The binder, an antibody Fv, covers a patch of a bacterial SnoaL-like domain-containing protein where an exposed strand runs beside helical segments. Charged side chains flank a small hydrophobic area, and part of the strand's backbone lies open to hydrogen bonding.

Target sequence: MSVETVAKRLVALCREGKYEEAQKELYSKDAESIEPDGLPPGALGNVKGLDAIFEKGKKFQESIEQVHGGEISDPIVAGNWFSCIMTLDVTMKQYGRVNMSEVCVYHVNKDGKIDKEQFFYDVG

Starting Fv: VH: QVQLQESGPGLVKPSQTLSLTCSFSGFSSWNAFTAIGWIRQPSGKGLEWLAHIGKNDVKEYNPSLKSRLTISKDTSKNQVSLKITSVTAADTAVYFCAHVNQIIGALDYWGQGTLVTVSS VL: DIQMTQSTSSLSASVGDRVTITCRASQSINNKLNWYQQKPGKAVKLLIYYASRLQSGVPSRFSGSGSGTDYTLTISSLQQEDFATYFCQQGYDNPFTFGQGTKLEIK

Predicted structure:
């Protein structure tokens, strides 16, 4: 698949709430997931491997009390990279209602699989 | 594949409680972004959203009907139930259950519906 | 409640026609606008979400556009199987609300 096709497919699945399905379809088994520096203790951090990415996603979902809405932008593609903006309006079990907003950046390897996801958002 | 099936009484007398059940399958995992909801459609009329319930037992109700509605779930049976008290002829409708995507506020998979008639 | 208005209750068109169905919200809904198809004897189907995004498995002849309060569903080349009623729905605020529907009749 081309990088543009991968990007559109990822965004479409995520808009449908099919995050695990997107990872199963589009990620390499050795993919990396990278968070910003300076996260507080206990925060979800960097992981490597698709199973570890599944577990990070599960822990994030377990921290949510209620989803009020969200948005995922169209992707922007450059070379073997693409990005999008994701927002989420949620009530967190420990933090109450918050609006999350992040730039998500992905790398696509030569086999047409995502091998890196990196998230950028303001910490603390 | 997500599948939903409604079950209901067909006929209910005025003033009684209408009970509906939605059986569902095909979620690879029921996640925090997912809910199951109920929508109704009176004959020849538009659609009315009634309620939905998330995996964490968080409930949303249509405010205009909230005093008569109770939504609940049975996770061991993959079922969601809706009760409507004190029914009148105005509650005659086809009742649908649907999978709700709470991110975009959309009803992305629907059952085929079950007709409930409120008649003396 | 946010009122959703589909000004046309029915319209007739021929196979191959370009068809446009409109929907207006009583306030801005930040593109949280979804389109559904209801065919006799079949489950309701989500076609378009977030104003312009095509749901998986929906033919590419369907498209959506609009922003703010004014939204449009377009069928670029009408097919026999597109005879149905089309509803818009806002997912911006509780309660979710639907337009009254537009019945598409094929000549």
């Amino acid at each position: 698949m081309s990088v543009e096709t991968v990007a559109k497919r990822l965004v479409a699945l995520c808009r449908e709430g099919k995050y695990e399905e997107a990872q199963k379809e589009l990620y390499s088994k050795d993919a990396e997931s990278i968070e910003p520096d300076g996260l507080p203790p206990g925060a979800l951090g960097n992981v490597k491997g698709l199973d570890a990415i599944f577990e990070k996603g599960k822990k994030f979902q377990e921290s949510i009390e209620q989803v009020h809405g969200g948005e995922i932008s169209d992707p922007i593609v450059a070379g073997n990279w693409f990005s999008c903006i994701m927002t989420l309006d949620v009530t967190m079990k420990q933090y109450g209602r918050v609006n999350m907003s992040e730039v998500c950046v992905y790398h696509v390897n030569k086999d047409g699989k995502i091998d890196k996801e990196q998230f950028f958002y303001d910490v603390g | 594949q997500v599948q939903l099936q409604e079950s209901g009484p067909g006929l209910v007398k005025p003033s009684q409680t209408l009970s509906l059940t939605c059986s569902f399958s095909g979620f690879s995992s029921w996640n925090a972004f997912t809910a199951i909801g109920w929508i109704r459609q009176p004959s020849g009329k538009g659609l009315e959203w009634l309620a939905h319930i998330g995996k964490n037992d968080v409930k949303e109700y249509n405010p205009s009907l909230k005093s008569r509605l109770t939504i609940s779930k049975d996770t061991s049976k993959n079922q969601v139930s809706l009760k409507i008290t004190s029914v009148t002829a105005a509650d005659t409708a086809v009742y649908f259950c649907a999978h709700v995507n709470q991110i975009i506020g959309a009803l992305d998979y629907w059952g085929q519906g079950t007709l409930v008639t409120v008649s003396s | 409640d946010i009122q959703m208005t589909q000004s046309t209750s029915s319209l007739s068109a021929s196979v191959g026609d370009r068809v446009t169905i409109t929907c207006r919200a009583s306030q801005s809904i930040n593109n949280k606008l979804n389109w559904y198809q209801q065919k006799p004897g079949k489950a309701v189907k989500l076609l378009i979400y977030y104003a312009s995004r095509l749901q998986s498995g929906v033919p590419s002849r369907f498209s959506g556009s609009g922003s703010g309060t004014d939204y449009t569903l377009t069928i670029s080349s009408l097919q026999q199987e597109d005879f149905a009623t089309y509803f818009c729905q806002q997912g911006y605020d509780n309660p979710f609300t639907f337009g009254q529907g537009t019945k598409l009749e094929i000549k």

All structures here are modelled, so every effect on binding is a prediction rather than a measurement. Numbering is sequential along each chain and follows no antibody scheme. Binder residues are marked VH or VL, and unmarked residues belong to the target.

## Candidate 1: VL 56

The swap is S to M at position 56 of VL, in CDR-L2, where the serine only grazes the target's E16. The change is predicted to be harmless but brings no gain, so the starting Fv remains the parent sequence. Methionine brushes R9, A12 and E16 without settling against any of them, probably because it sits at the rim of the interface.

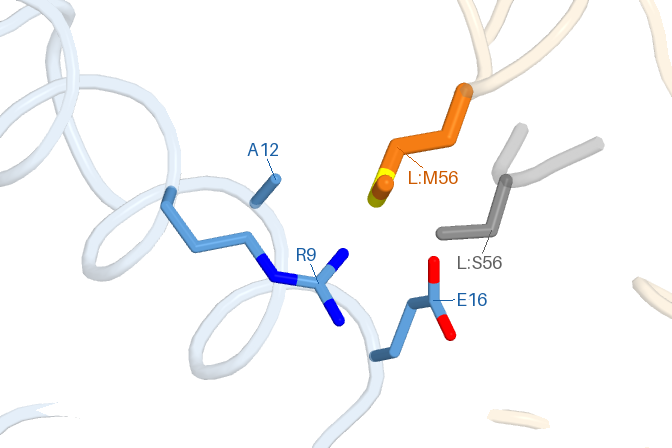
S to M at VL position 56, with the old side chain in gray, the new one in orange, and target residues R9, A12 and E16 in blue. The close-ups each come from a single predicted structure, whose polar contacts are dashed; the text goes by what most predictions agree on, which may be fewer bonds.

## Candidate 2: VH 103 and VL 50

This candidate pairs I to M at position 103 of VH with Y to F at position 50 of VL. The CDR-H3 isoleucine rests on Y19 and G70 and shares a backbone-to-backbone hydrogen bond with G70, while the CDR-L2 tyrosine lies against E71 and hydrogen bonds to it.

The pair ranks level with the parent sequence and is not kept. Methionine trades Y19 for E71 and I72 but preserves the backbone bond, and phenylalanine still contacts E71 without a hydroxyl to bond with it. Both swaps seem conservative enough to maintain the fit.

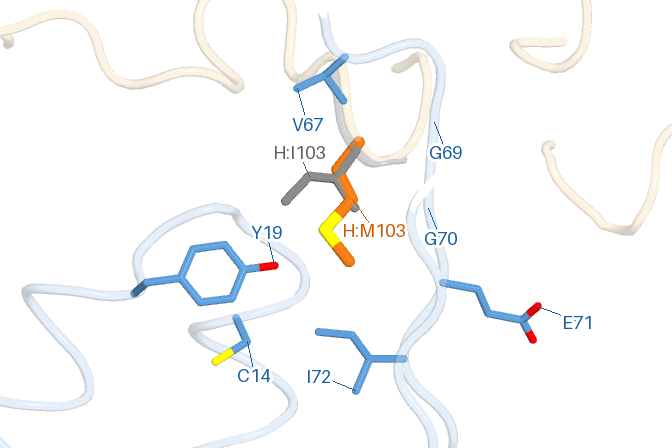
I to M at VH position 103, among target residues including Y19, G70, E71 and I72.

## Candidate 3: VH 33

Next is F to L at position 33 of VH, in CDR-H1. The phenylalanine sits among Y19, Q61, I64, V67 and L88, a mostly hydrophobic cluster. This candidate ranks lower and is set aside. It yields no reliable binding pose, so the leucine's contacts cannot be read. Plausibly the smaller, branched side chain cannot fill the space that the flat ring occupies.

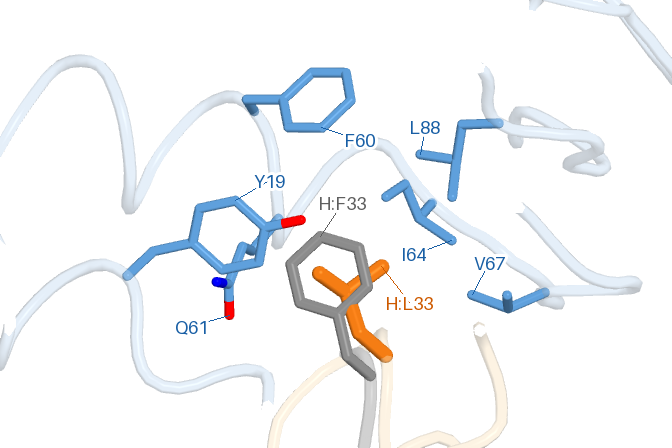
F to L at VH position 33, with target residues Y19, F60, Q61, I64, V67 and L88.

## Candidate 4: VH 102

In CDR-H3, the swap is Q to L at position 102 of VH, where glutamine leans on V67. The modelled interface improves greatly, and this becomes the parent sequence. Leucine touches the same valine, and elsewhere a hydrogen bond from VH S28 to E21 is lost, so the contacts alone do not explain the gain. A likely reason is that leucine covers a nonpolar surface without the cost of stripping water from an amide.

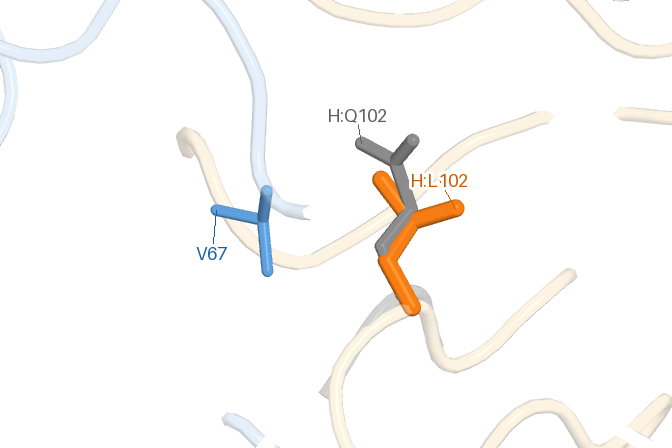
Q to L at VH position 102, beside target V67.

## Candidate 5: VH 58 and VL 53

Two swaps come together: V to N at position 58 of VH and R to E at position 53 of VL. The CDR-H2 valine contacts Q66. The CDR-L2 arginine forms a salt bridge with D74 while lying against R15, another positive charge.

The combination ranks higher, and both swaps enter the parent sequence. Asparagine keeps the Q66 contact, while glutamate touches A12 and forms a salt bridge with R15. New hydrogen bonds join VL N30 to E71 and VL Y49 to E16, although some contacts elsewhere are lost. Turning repulsion at R15 into attraction may help, but neither swap is tested alone.

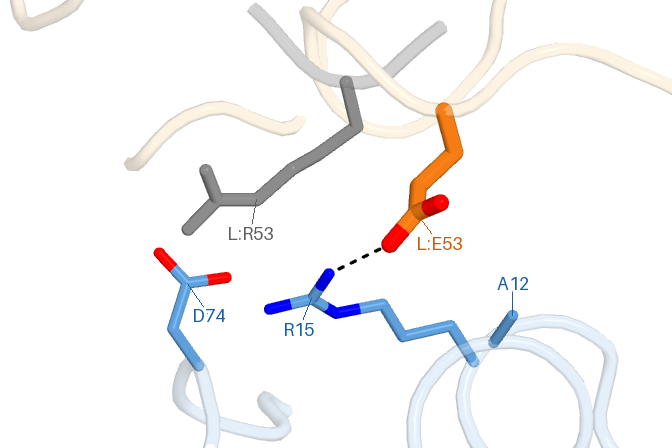
R to E at VL position 53, with target residues A12, R15 and D74.

## Candidate 6: VL 49

Y to K at position 49 of VL replaces a framework tyrosine that lies across R15 and E16 and hydrogen bonds to E16. The ranking hardly moves, and the tyrosine stays. Lysine makes a salt bridge with E16 but gives up the ring's packing, which looks like an even trade.

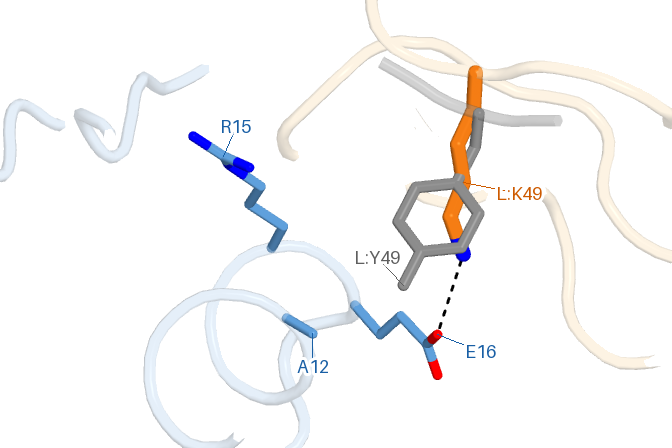
Y to K at VL position 49, near target residues A12, R15 and E16.

## Candidate 7: VH 32

Back in CDR-H1, the swap is A to V at position 32 of VH. The alanine touches Q61 and I64, and its backbone hydrogen bonds to Q61. The swap is predicted to be helpful and is carried forward.

Valine loses that hydrogen bond but reaches V67 as well as Q61 and I64. Nearby, VH N58 gains a hydrogen bond to E65, and VH F33 loses touch with I64. The two extra methyl groups probably cover the hydrophobic patch more fully.

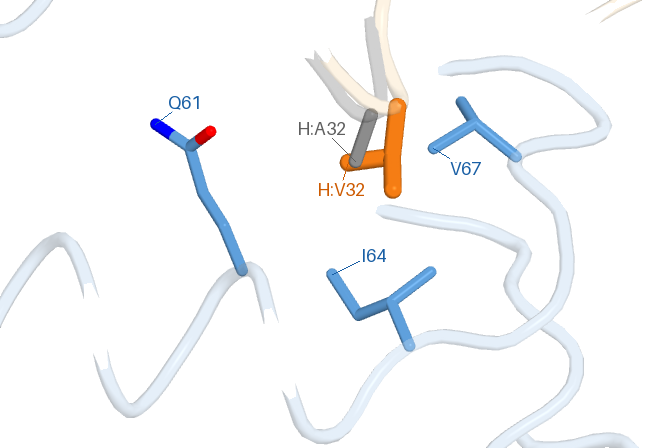
A to V at VH position 32, with target residues Q61, I64 and V67.

## Candidate 8: VH 32 and VH 60

Here V to A at position 32 accompanies E to D at position 60, both in VH. The valine covers Q61, I64 and V67, and the CDR-H2 glutamate hydrogen bonds to Q66.

The modelled interface deteriorates, so the parent sequence stands. Alanine regains its backbone bond to Q61 but no longer reaches V67, and the shorter aspartate only skims Q66. Given candidate 7, removing the valine could account for the drop, leaving the aspartate's share uncertain.

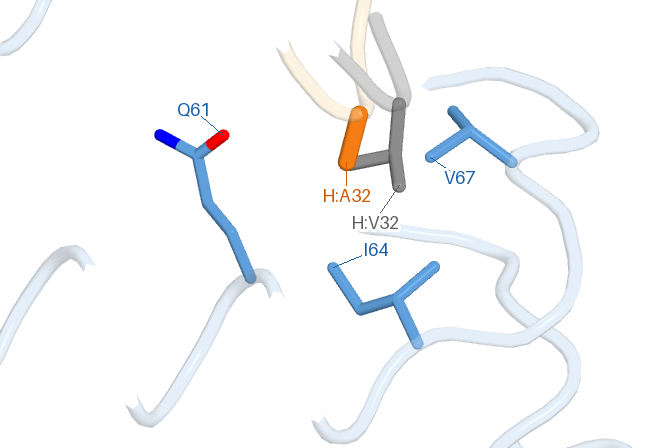
V to A at VH position 32, beside target residues Q61, I64 and V67.

## Candidate 9: VH 29 and VH 58

The swaps, again both in VH, are S to D at position 29 and N to V at position 58. The CDR-H1 serine has no lasting contact with the target, whereas the asparagine bonds to E65 and rests on Q66.

Together they are predicted to be harmless, though neither is adopted. Aspartate also stays clear of the target, and valine keeps the Q66 contact without the E65 bond. That bond therefore seems to contribute little.

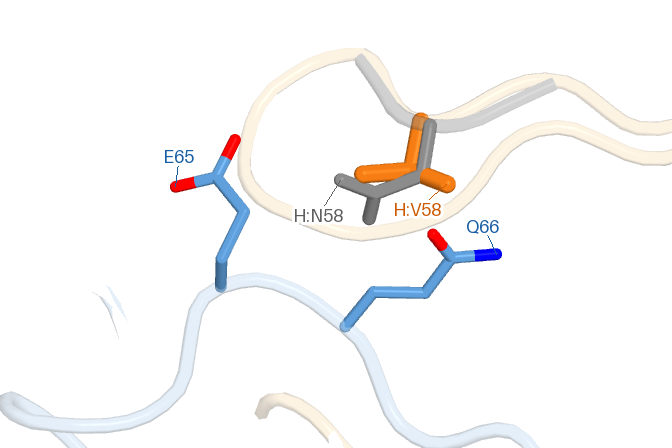
N to V at VH position 58, with target residues E65 and Q66.

## Candidate 10: VH 109

Y to D at position 109 of VH alters a CDR-H3 residue in glancing contact with K18. The candidate ranks alongside the parent sequence, which is retained. Aspartate could in principle pair with that lysine, but it finds no stable partner on the target, suggesting that this position is peripheral.

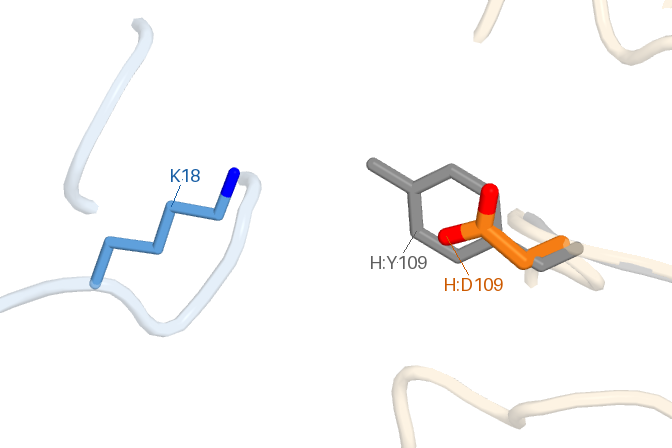
Y to D at VH position 109, shown with target K18.

## Candidate 11: VH 107 and VL 53

L to I at position 107 of VH is combined with E to K at position 53 of VL. The CDR-H3 leucine does not consistently touch the target, while the glutamate contacts A12 and pairs with R15.

The modelled interface is about as good as before, and the parent sequence is unchanged. Isoleucine likewise stays off the target. Lysine behaves like the original arginine, bridging to D74 while sitting close to R15, and several hydrogen bonds elsewhere come and go. Either charge can evidently find a partner here, which cautions against explaining candidate 5 by charge alone.

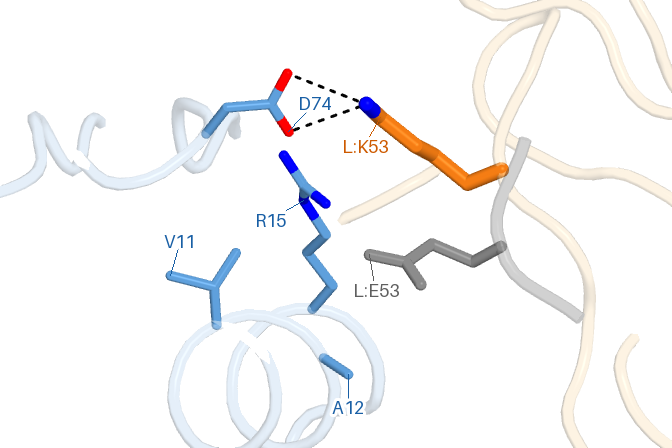
E to K at VL position 53, with target residues V11, A12, R15 and D74.

## Candidate 12: VH 32 and VL 50

V to A at position 32 of VH now comes with Y to E at position 50 of VL. The valine contacts Q61, I64 and V67, and in this parent sequence the tyrosine lies against R15.

The candidate ranks far lower and is dropped. Alanine again loses V67, glutamate makes only faint contact with R15 and G70, and hydrogen bonds to E65 and E71 disappear while others form to G17 and E21. The fall exceeds that of candidate 8, so losing the ring or adding an acid near E71 may carry its own cost, although that swap is not isolated.

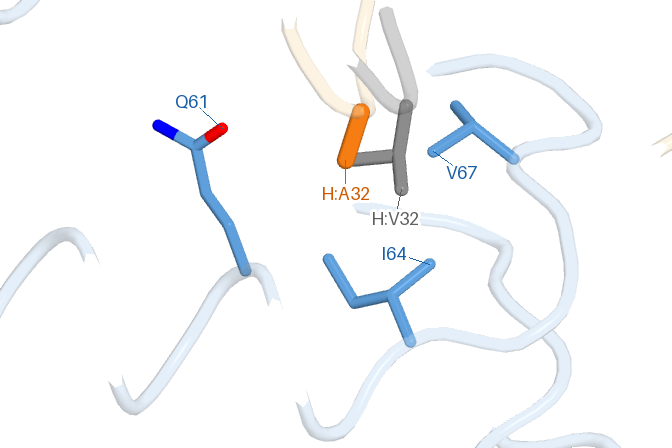
V to A at VH position 32, shown with target residues Q61, I64 and V67.

## Candidate 13: VL 32

In CDR-L1, K to L at position 32 of VL replaces a lysine that hydrogen bonds to the backbone of G70. This swap is predicted to be very harmful, and the lysine is kept. Leucine scarcely meets G70, and elsewhere VL E53 ends up near the like-charged D74. The strand's exposed backbone probably needs a hydrogen bond donor, which a hydrocarbon side chain cannot supply.

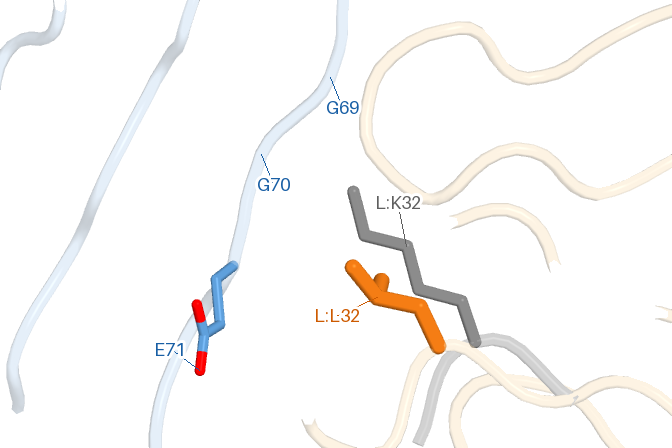
K to L at VL position 32, with target residues G69, G70 and E71.

## Candidate 14: VH 60 and VL 32

This candidate joins E to D at position 60 of VH with K to N at position 32 of VL. The glutamate hydrogen bonds to Q66, and the lysine to the G70 backbone.

It ranks lower, and neither swap is taken up. This time aspartate keeps the Q66 bond, whereas asparagine only grazes G70. Asparagine can donate a hydrogen bond but may be too short here, and it lacks lysine's charge. That reading fits candidate 13, though the aspartate may also contribute.

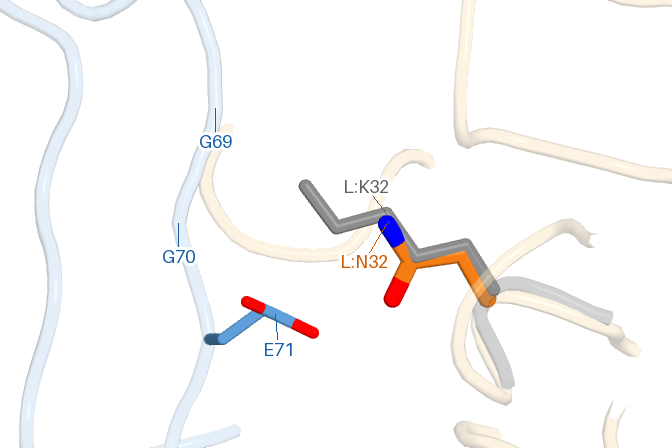
K to N at VL position 32, beside target residues G69, G70 and E71.

## What this surface wants

The best design is candidate 7, which ranks far higher than the start and has a confidently predicted interface. It carries A to V at position 32, V to N at position 58 and Q to L at position 102 in VH, plus R to E at position 53 in VL.

Final Fv: VH: QVQLQESGPGLVKPSQTLSLTCSFSGFSSWNVFTAIGWIRQPSGKGLEWLAHIGKNDNKEYNPSLKSRLTISKDTSKNQVSLKITSVTAADTAVYFCAHVNLIIGALDYWGQGTLVTVSS VL: DIQMTQSTSSLSASVGDRVTITCRASQSINNKLNWYQQKPGKAVKLLIYYASELQSGVPSRFSGSGSGTDYTLTISSLQQEDFATYFCQQGYDNPFTFGQGTKLEIK

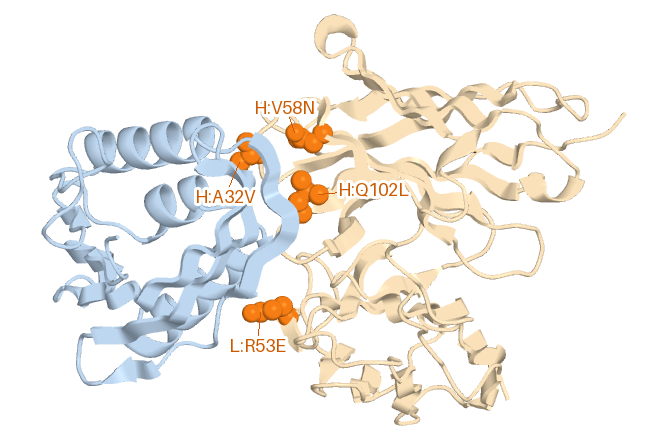
The whole final complex, with the target in pale blue, the binder in pale orange and the side chains that differ from the start as orange spheres.

The predictions favor nonpolar cover for the patch around Y19, I64 and V67: valine at VH 32, phenylalanine at VH 33 and leucine at VH 102. Along the strand, they favor hydrogen bonds to the G70 backbone from lysine at VL 32 and from the main chain of VH 103, where isoleucine or methionine appears to fit. Polar CDR-H2 residues meet E65 and Q66, and an aromatic ring seems preferred at VL 50.

The charged edge looks more forgiving. Glutamate at VL 53 pairs with R15 in the best design, but lysine appears tolerated, as are the swaps tried at VL 49, VL 56 and VH 109. The predictions argue against smaller side chains at VH 32 or VH 33, a polar amide at VH 102, a nonpolar or probably a short residue at VL 32, and, less certainly, an acid at VL 50.